Designing a nanobody against a bacterial glutathione peroxidase

The chemical problem at this site is that it asks for several things at once. Exposed loop backbone needs hydrogen bond partners, aromatic rings and a proline offer greasy surface, and charged side chains sit close by. The target is a glutathione peroxidase from Pseudomonadota, and our binder is a nanobody. Every structure here is computed, and every verdict on binding comes from assessing those modeled interfaces, with nothing measured.

Here is the target: MNRAPTLALPLAAWLLLAPGGAQAAGFCAGLDSYKVNPIVGGAPIDLCRLDAKAVLLVNTASACGFTPQYEGLEKLNQRYARDGLRIVGLPANDFGAQERGSNQQIAEFCKVNYGVTFTVGEKLTVPIRRDPLYAQLVRISGKAPQWNFHKYLLSADGRVQSFDSNVTPQSRELVQAIEVALKPAAR

And here is the starting nanobody: QVQLVESGGGLVQAGGSLRLSCAASGSIASNYLTGWYRQAPGKQRELVATILSSGTTNYADSVKGRFTISRDNAKNTVYLQMNSLKPEDTAVYYCRHIDYRGRYSDDYWGQGTQVTVSS

In silico complex, binder last:
Amino acid sequence: MNRAPTLALPLAAWLLLAPGGAQAAGFCAGLDSYKVNPIVGGAPIDLCRLDAKAVLLVNTASACGFTPQYEGLEKLNQRYARDGLRIVGLPANDFGAQERGSNQQIAEFCKVNYGVTFTVGEKLTVPIRRDPLYAQLVRISGKAPQWNFHKYLLSADGRVQSFDSNVTPQSRELVQAIEVALKPAAR
Amino acid sequence: QVQLVESGGGLVQAGGSLRLSCAASGSIASNYLTGWYRQAPGKQRELVATILSSGTTNYADSVKGRFTISRDNAKNTVYLQMNSLKPEDTAVYYCRHIDYRGRYSDDYWGQGTQVTVSS
């Protein structure tokens, strides 16, 4: 059982199989484009064209009581990246003004304090509720971030699962959801 | 509340070694980060090394292989072992401690200890 409908999909084939067939090729909740500029520099990453099986999207901060979750997120990255998980951290100053630093300060913080190697984007420049990706994730999941380190798991089939800030990277709930999202499609 | 006391600084010849200590007192959270920063005259303060409550350590590229951070939990003391010192390591070294509690964190700094590396 190694052929998935998502591997080589004409739009017509997807329309016959399931809702969101062709749309499962992207992790941008139906947007035309959503580009993340890596905080360490380099080419933008378009979530709509990302080669992954699942994306874990996390709004982050450097001065939050949940900031130690960076360590757990990096452990998830080390464990699951080869299986197709892509973690994307998006720094945001919305909650408690806990991400006041410049992009360079945030990048140094993540690297030197937590050894982060997964993608961290440049700090959001608009309120998170007005960010176009977050608006769609809230619409699809019914859940908006209430604090730093809220997590959305975006599956290749278009499903969006929401996890509150208190759900740690190592929690059974999140780990099981990741493993389900990474499984090959059933035949 | 946490108070930090650094010690172990001083004058040393290039190639020598020093061990800095950062003794913490007061109510320390179970989830925390302790680290060393340094500031040379006329320069910005830079992060040197960190140790997490989990025991994980991380280092700035400029000190990897020469400096080692460690913790003695019984004494609530974090050490920075500095080997193969260079004149460029001359700076005031500051201990920083961050306690993580719920949605918030508390950030503490020591007063600093001078390290001078002579040629």

Numbering runs sequentially along each chain, without an antibody scheme. In the starting model, the binder's CDR3 lies along the target's Ala63 to Pro68 and reaches Trp147. CDR2, with help from CDR1 and the framework, covers the target's Glu71 and the helical stretch from Lys111 to Tyr114. Each mutant makes swaps in the current lead, initially this starting design, and is compared with it.

Mutant 1. Honestly, the Tyr59Arg+Tyr100Phe mutant looks like an improvement in the prediction. In CDR3, Tyr100 rests on the target's Gly65 and Pro68 and hydrogen bonds to its Tyr114. Phenylalanine gives up that bond, keeps the packing and adds the target's Thr67, while binder Thr50 gains a bond to target Asn113. Position 59 in CDR2 only grazes target Val112 either way. A plain ring may suit this patch, but we cannot divide the credit. Both swaps go into the current lead.

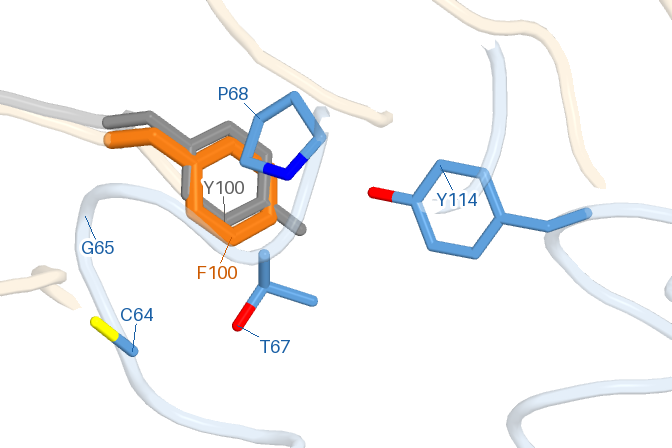
Tyr100Phe, with the old side chain in gray, the new one in orange, and target residues Cys64, Gly65, Thr67, Pro68 and Tyr114 in blue. Here and below, any dashes link polar atoms that lie close in one sampled model; the text counts only contacts that most of the models share.

Mutant 2. Gly102Ile greatly weakens predicted binding. This CDR3 glycine only brushes the target's Gly65 and Phe66, and with isoleucine the complex cannot be modeled reliably. Glycine permits backbone angles that a branched residue resists, so the loop's shape may be at stake. We keep the current lead.

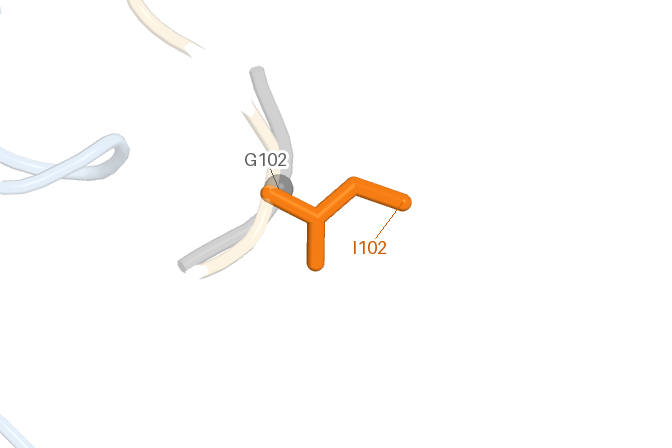
Gly102Ile, with no target residue near enough to be drawn.

Mutant 3. What is modeled in this case is Phe100Leu+Tyr104Leu, and it appears to impair binding severely. In the current lead, these CDR3 rings lie against the target, Phe100 on Gly65, Thr67 and Pro68, and Tyr104 on Trp147. The leucines yield no trustworthy complex. Leucine is greasy but lacks a flat face, which could matter at either position. Neither swap is kept.

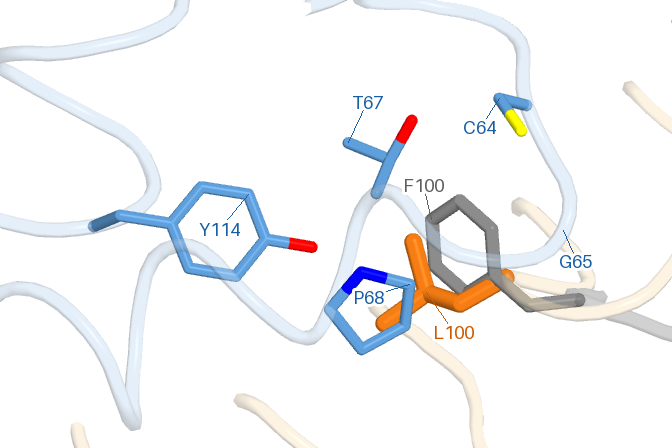
Phe100Leu, laid onto the earlier design's pose, with target Gly65, Thr67, Pro68 and Tyr114.

Mutant 4. Honestly, the Tyr104Phe mutant looks like a wash in the model. Phenylalanine preserves the backbone hydrogen bond to the target's Gly65 but loses the packing against its Trp147. That suggests the hydroxyl and this particular packing are dispensable when the backbone stays paired. The current lead retains tyrosine.

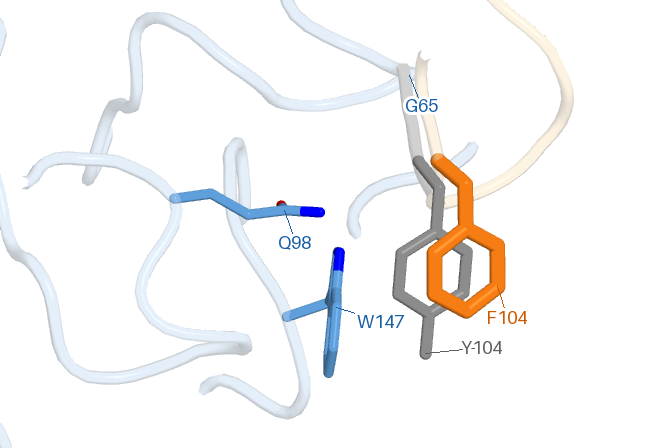
Tyr104Phe beside target Gly65, Gln98 and Trp147.

Mutant 5. Gly102Pro is predicted to weaken binding drastically. Glycine's light touch on the target's Gly65 and Phe66 gives way to a complex with no dependable arrangement. Proline locks the backbone and removes its amide hydrogen, plausibly a problem just before binder Arg103 and Tyr104, which pair with target backbone. Glycine stays.

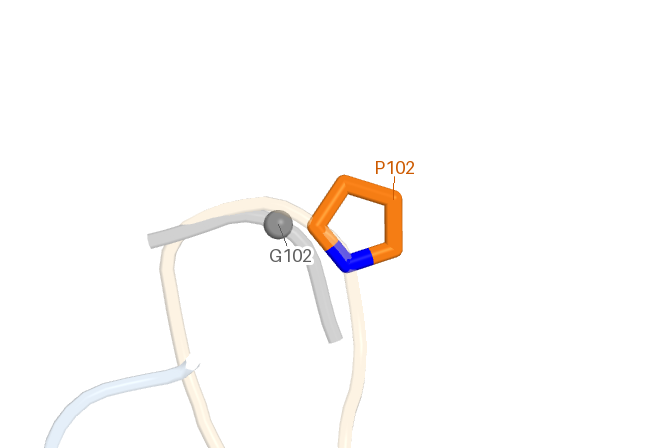
Gly102Pro, laid onto the earlier design's pose, with no target residue close enough to show.

Mutant 6. Here we model Ser105Glu, and it appears to impair binding badly. Ser105 in CDR3 hydrogen bonds to the backbone of the target's Ala63, and the glutamate version cannot be placed with confidence. Glutamate is longer, and its charged carboxylate cannot donate a hydrogen bond, so it is probably a poor substitute for a small hydroxyl. We leave it behind.

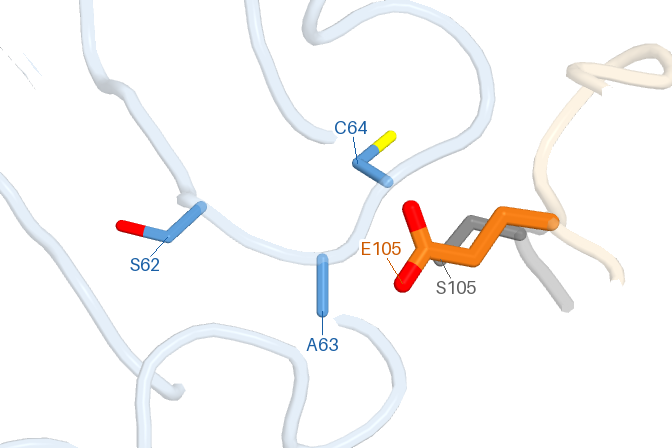
Ser105Glu next to target Ser62, Ala63 and Cys64.

Mutant 7. The Gly102Asp mutant looks like a big step backward in the prediction. Where glycine skims the target's Gly65 and Phe66, aspartate leaves us without a credible complex. Since branched, cyclic and now acidic residues all fare badly, the likely common cause is the loss of glycine itself. The current lead stands.

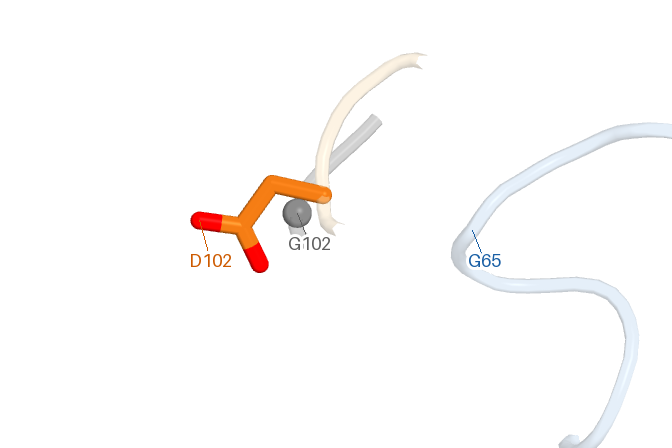
Gly102Asp, laid onto the earlier design's pose, near target Gly65.

Mutant 8. Leu52Glu sharply weakens computed binding. Leu52 in CDR2 sits against the target's Glu71 and Tyr114, and with glutamate no convincing complex emerges. The swap would remove a greasy partner for the tyrosine and bring a negative charge up to another, so repulsion is a reasonable inference. Leucine stays.

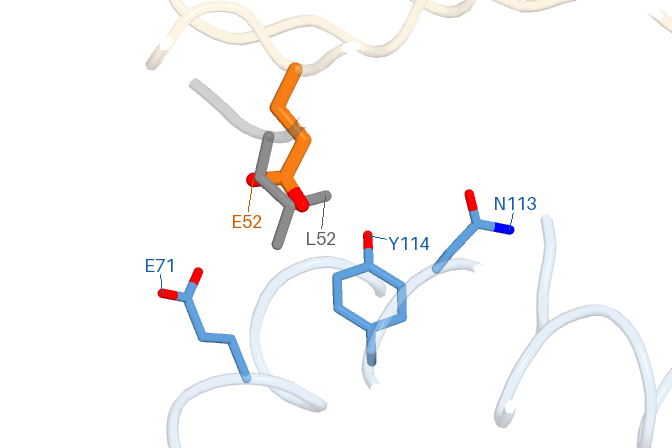
Leu52Glu among target Glu71, Asn113 and Tyr114.

Mutant 9. What is modeled in this case is Phe100Leu+Gly102Ser, and it appears to impair binding heavily. The pair removes the ring lying on the target's Gly65, Thr67 and Pro68, along with the neighboring flexible glycine, and the resulting model is too uncertain to read. The earlier position 102 swaps make serine a suspect, but leucine could also be responsible. We take neither forward.

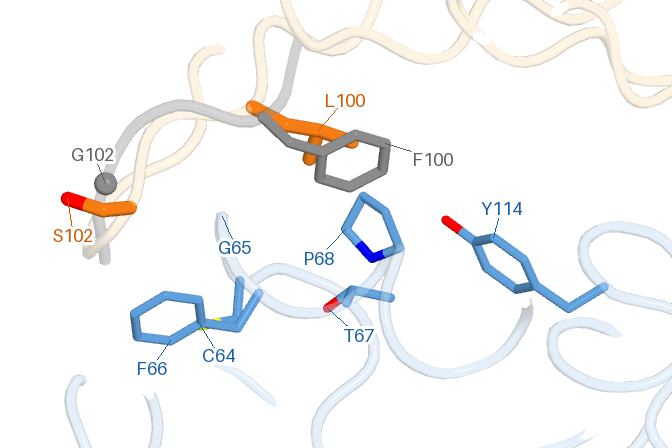
Phe100Leu+Gly102Ser with target Gly65, Phe66, Thr67, Pro68 and Tyr114.

Mutant 10. Honestly, the Ser105Thr mutant looks like a step backward in the model. Threonine leans on the target's Cys64 in place of serine's bond to the Ala63 backbone. Elsewhere, binder Leu47 loses target Glu108, Thr50 loses its bond to Asn113, and Phe100 loses Thr67. The added methyl may misalign the hydroxyl and nudge the whole binder. As with glutamate, a larger residue seems to fit less well, and we keep serine.

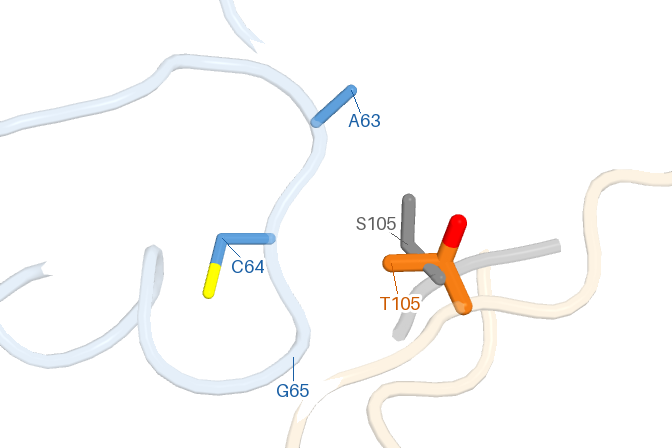
Ser105Thr beside target Ala63, Cys64 and Gly65.

Mutant 11. Gly102Phe greatly weakens modeled binding, and this time we can inspect the contacts. Like glycine, the ring hardly meets the target's Gly65 and Phe66. But binder Arg103 loses its backbone hydrogen bonds to target Gly65 and Trp147, and Tyr104 comes off Trp147, while Ser105 picks up packing on Ala63. This supports the idea that glycine positions its neighbors. The swap is dropped.

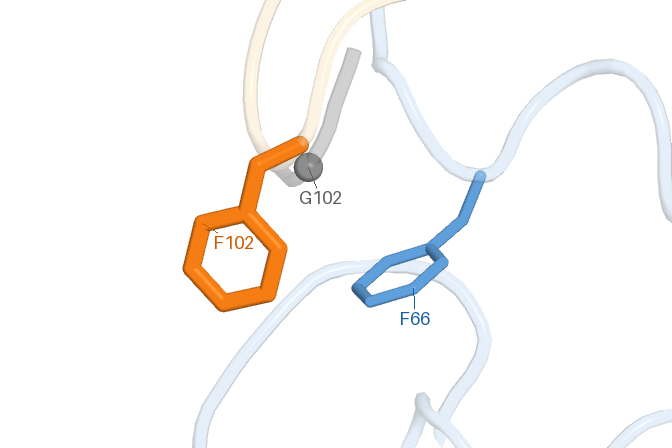
Gly102Phe near target Phe66.

Mutant 12. Now we model Tyr104Trp, and it appears to impair binding severely. Tyrosine pairs with the target's Gly65 backbone and rests on Trp147, whereas tryptophan gives no reliable complex. Phenylalanine is tolerated here, so the larger indole may simply not fit while the backbone stays paired. The current lead is unchanged.

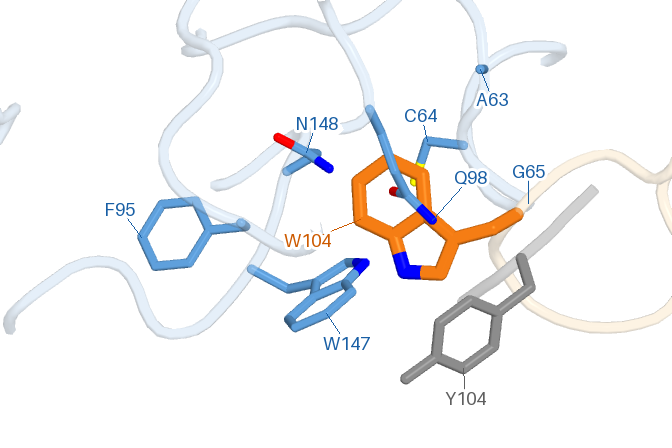
Tyr104Trp, laid onto the earlier design's pose, with target residues including Gly65, Phe95, Gln98 and Trp147.

Mutant 13. The Leu33Ile+Phe100Ala mutant looks like a long step backward in the prediction. Leu33 in CDR1 lies against the target's Asn113 and Tyr114, and Phe100 covers its Gly65, Thr67 and Pro68. With both changed, the binder has no well-defined placement. Alanine would leave that patch bare, and isoleucine branches closer to the backbone than leucine, so either could hurt. Both are set aside.

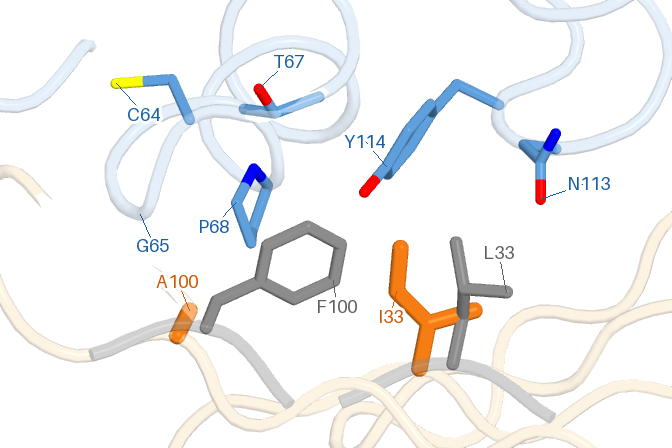
Leu33Ile+Phe100Ala with target Gly65, Thr67, Pro68, Asn113 and Tyr114.

Mutant 14. Arg101Ile improves predicted binding. This CDR3 position makes only glancing contact with the target's Gly65, before and after, so the contacts do not explain the gain. Perhaps a branched, uncharged residue steadies the loop, but that is conjecture. Ile101 joins the current lead.

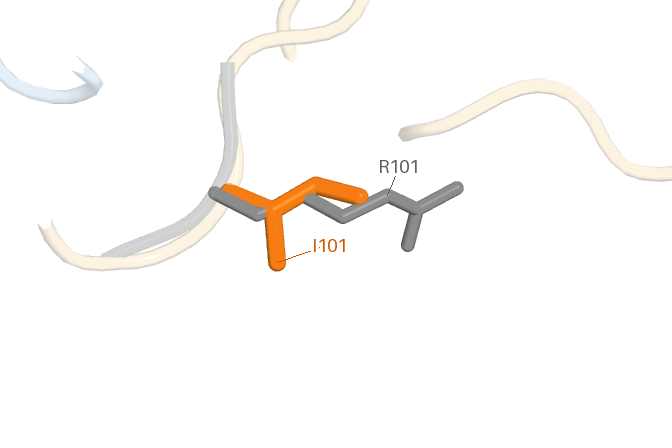
Arg101Ile, with no target residue within drawing range.

Mutant 15. What is modeled in this case is Leu33Ser, and it appears to impair binding greatly. Leucine's packing on the target's Asn113 becomes a hydrogen bond from serine. Meanwhile, binder Thr50 trades its own bond to Asn113 for one to the target's Val112 backbone. A new polar contact apparently does not repay the loss of leucine's nonpolar bulk. We keep Leu33.

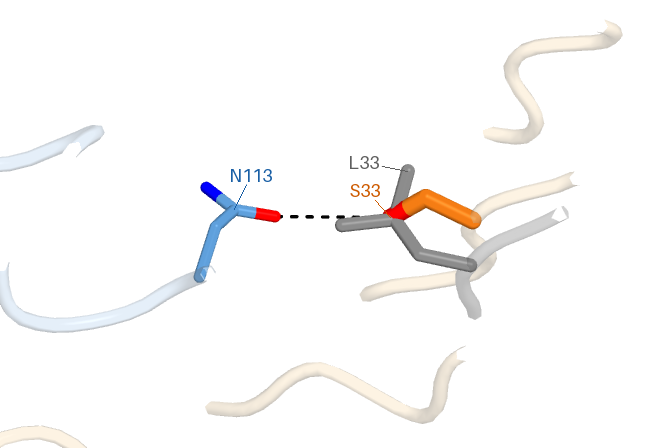
Leu33Ser beside target Asn113.

Mutant 16. Honestly, the Thr50Ser mutant looks like an improvement in the model. Threonine at this CDR2 position packs against the target's Asn113 and hydrogen bonds to it. Serine does the same and also bonds to the target's Val112 backbone, although binder Asn58 stops packing on Asn113. Shedding the methyl probably frees the hydroxyl to reach both partners. Ser50 enters the current lead.

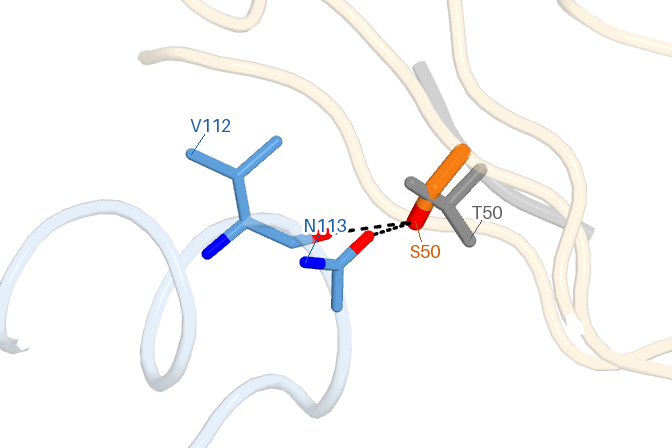
Thr50Ser with target Val112 and Asn113.

Mutant 17. Thr56Arg+Asn58Val is predicted to weaken binding substantially. In CDR2, Thr56 bonds to the target's Glu71, and Asn58 to its Asn113 backbone. Arginine forms no salt bridge with Glu71 and bonds to the target's Tyr114 backbone instead. Valine loses asparagine's bond but spreads its packing from target Val112 through Gly115, and binder Ala60 also meets Val112. The broader contact seems not to replace the original hydrogen bonds, though we cannot separate the swaps. Neither is kept.

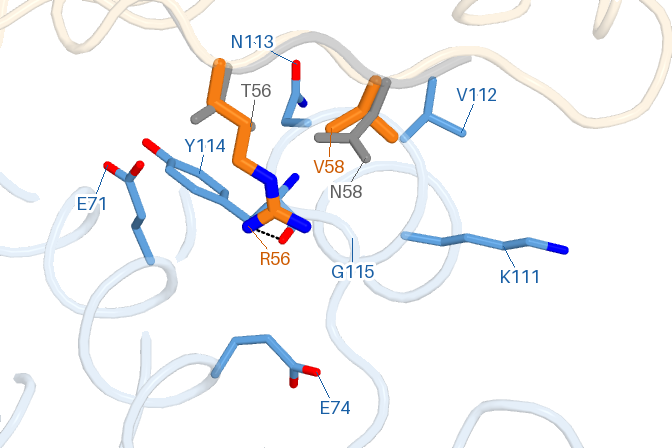
Thr56Arg+Asn58Val with target Glu71, Val112, Asn113, Tyr114 and Gly115.

The best design overall is therefore mutant 16, carrying Thr50Ser+Tyr59Arg+Tyr100Phe+Arg101Ile. Its interface is modeled with confidence, and its predicted binding is far better than that of the starting nanobody.

Here is its sequence: QVQLVESGGGLVQAGGSLRLSCAASGSIASNYLTGWYRQAPGKQRELVASILSSGTTNRADSVKGRFTISRDNAKNTVYLQMNSLKPEDTAVYYCRHIDFIGRYSDDYWGQGTQVTVSS

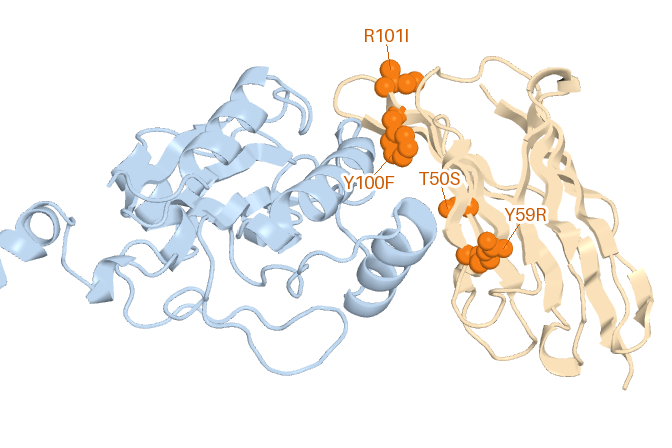
The whole final complex, with the target in pale blue, the binder in pale orange, and side chains that differ from the start as orange spheres.

So what does this target want? Along its Ala63 to Pro68 stretch, the predictions favor a CDR3 that pairs backbone to backbone with Gly65 through binder positions 103 and 104. That goes with glycine at 102, tyrosine or phenylalanine at 104, and serine at 105 to reach the target's Ala63. They favor isoleucine over arginine at 101, and phenylalanine at 100 over the target's Pro68, although that position is only ever changed alongside another.

Around the target's Glu71 and Val112 to Tyr114, the predictions favor leucines at binder positions 33 and 52 for packing, with small polar residues placed for hydrogen bonds: Ser50, Thr56 and Asn58. Binder Ser54 also bonds to target Glu71, and framework Asp61 forms a salt bridge with target Lys111, though neither is tested by a swap.

The models argue against replacing the binder's Gly102, enlarging Ser105, putting tryptophan at 104, shrinking Leu33 to serine, or bringing an acid to position 52. Throughout, they favor side chains that let the loop keep its shape and the hydrogen bonds line up, even over ones that touch more of the target.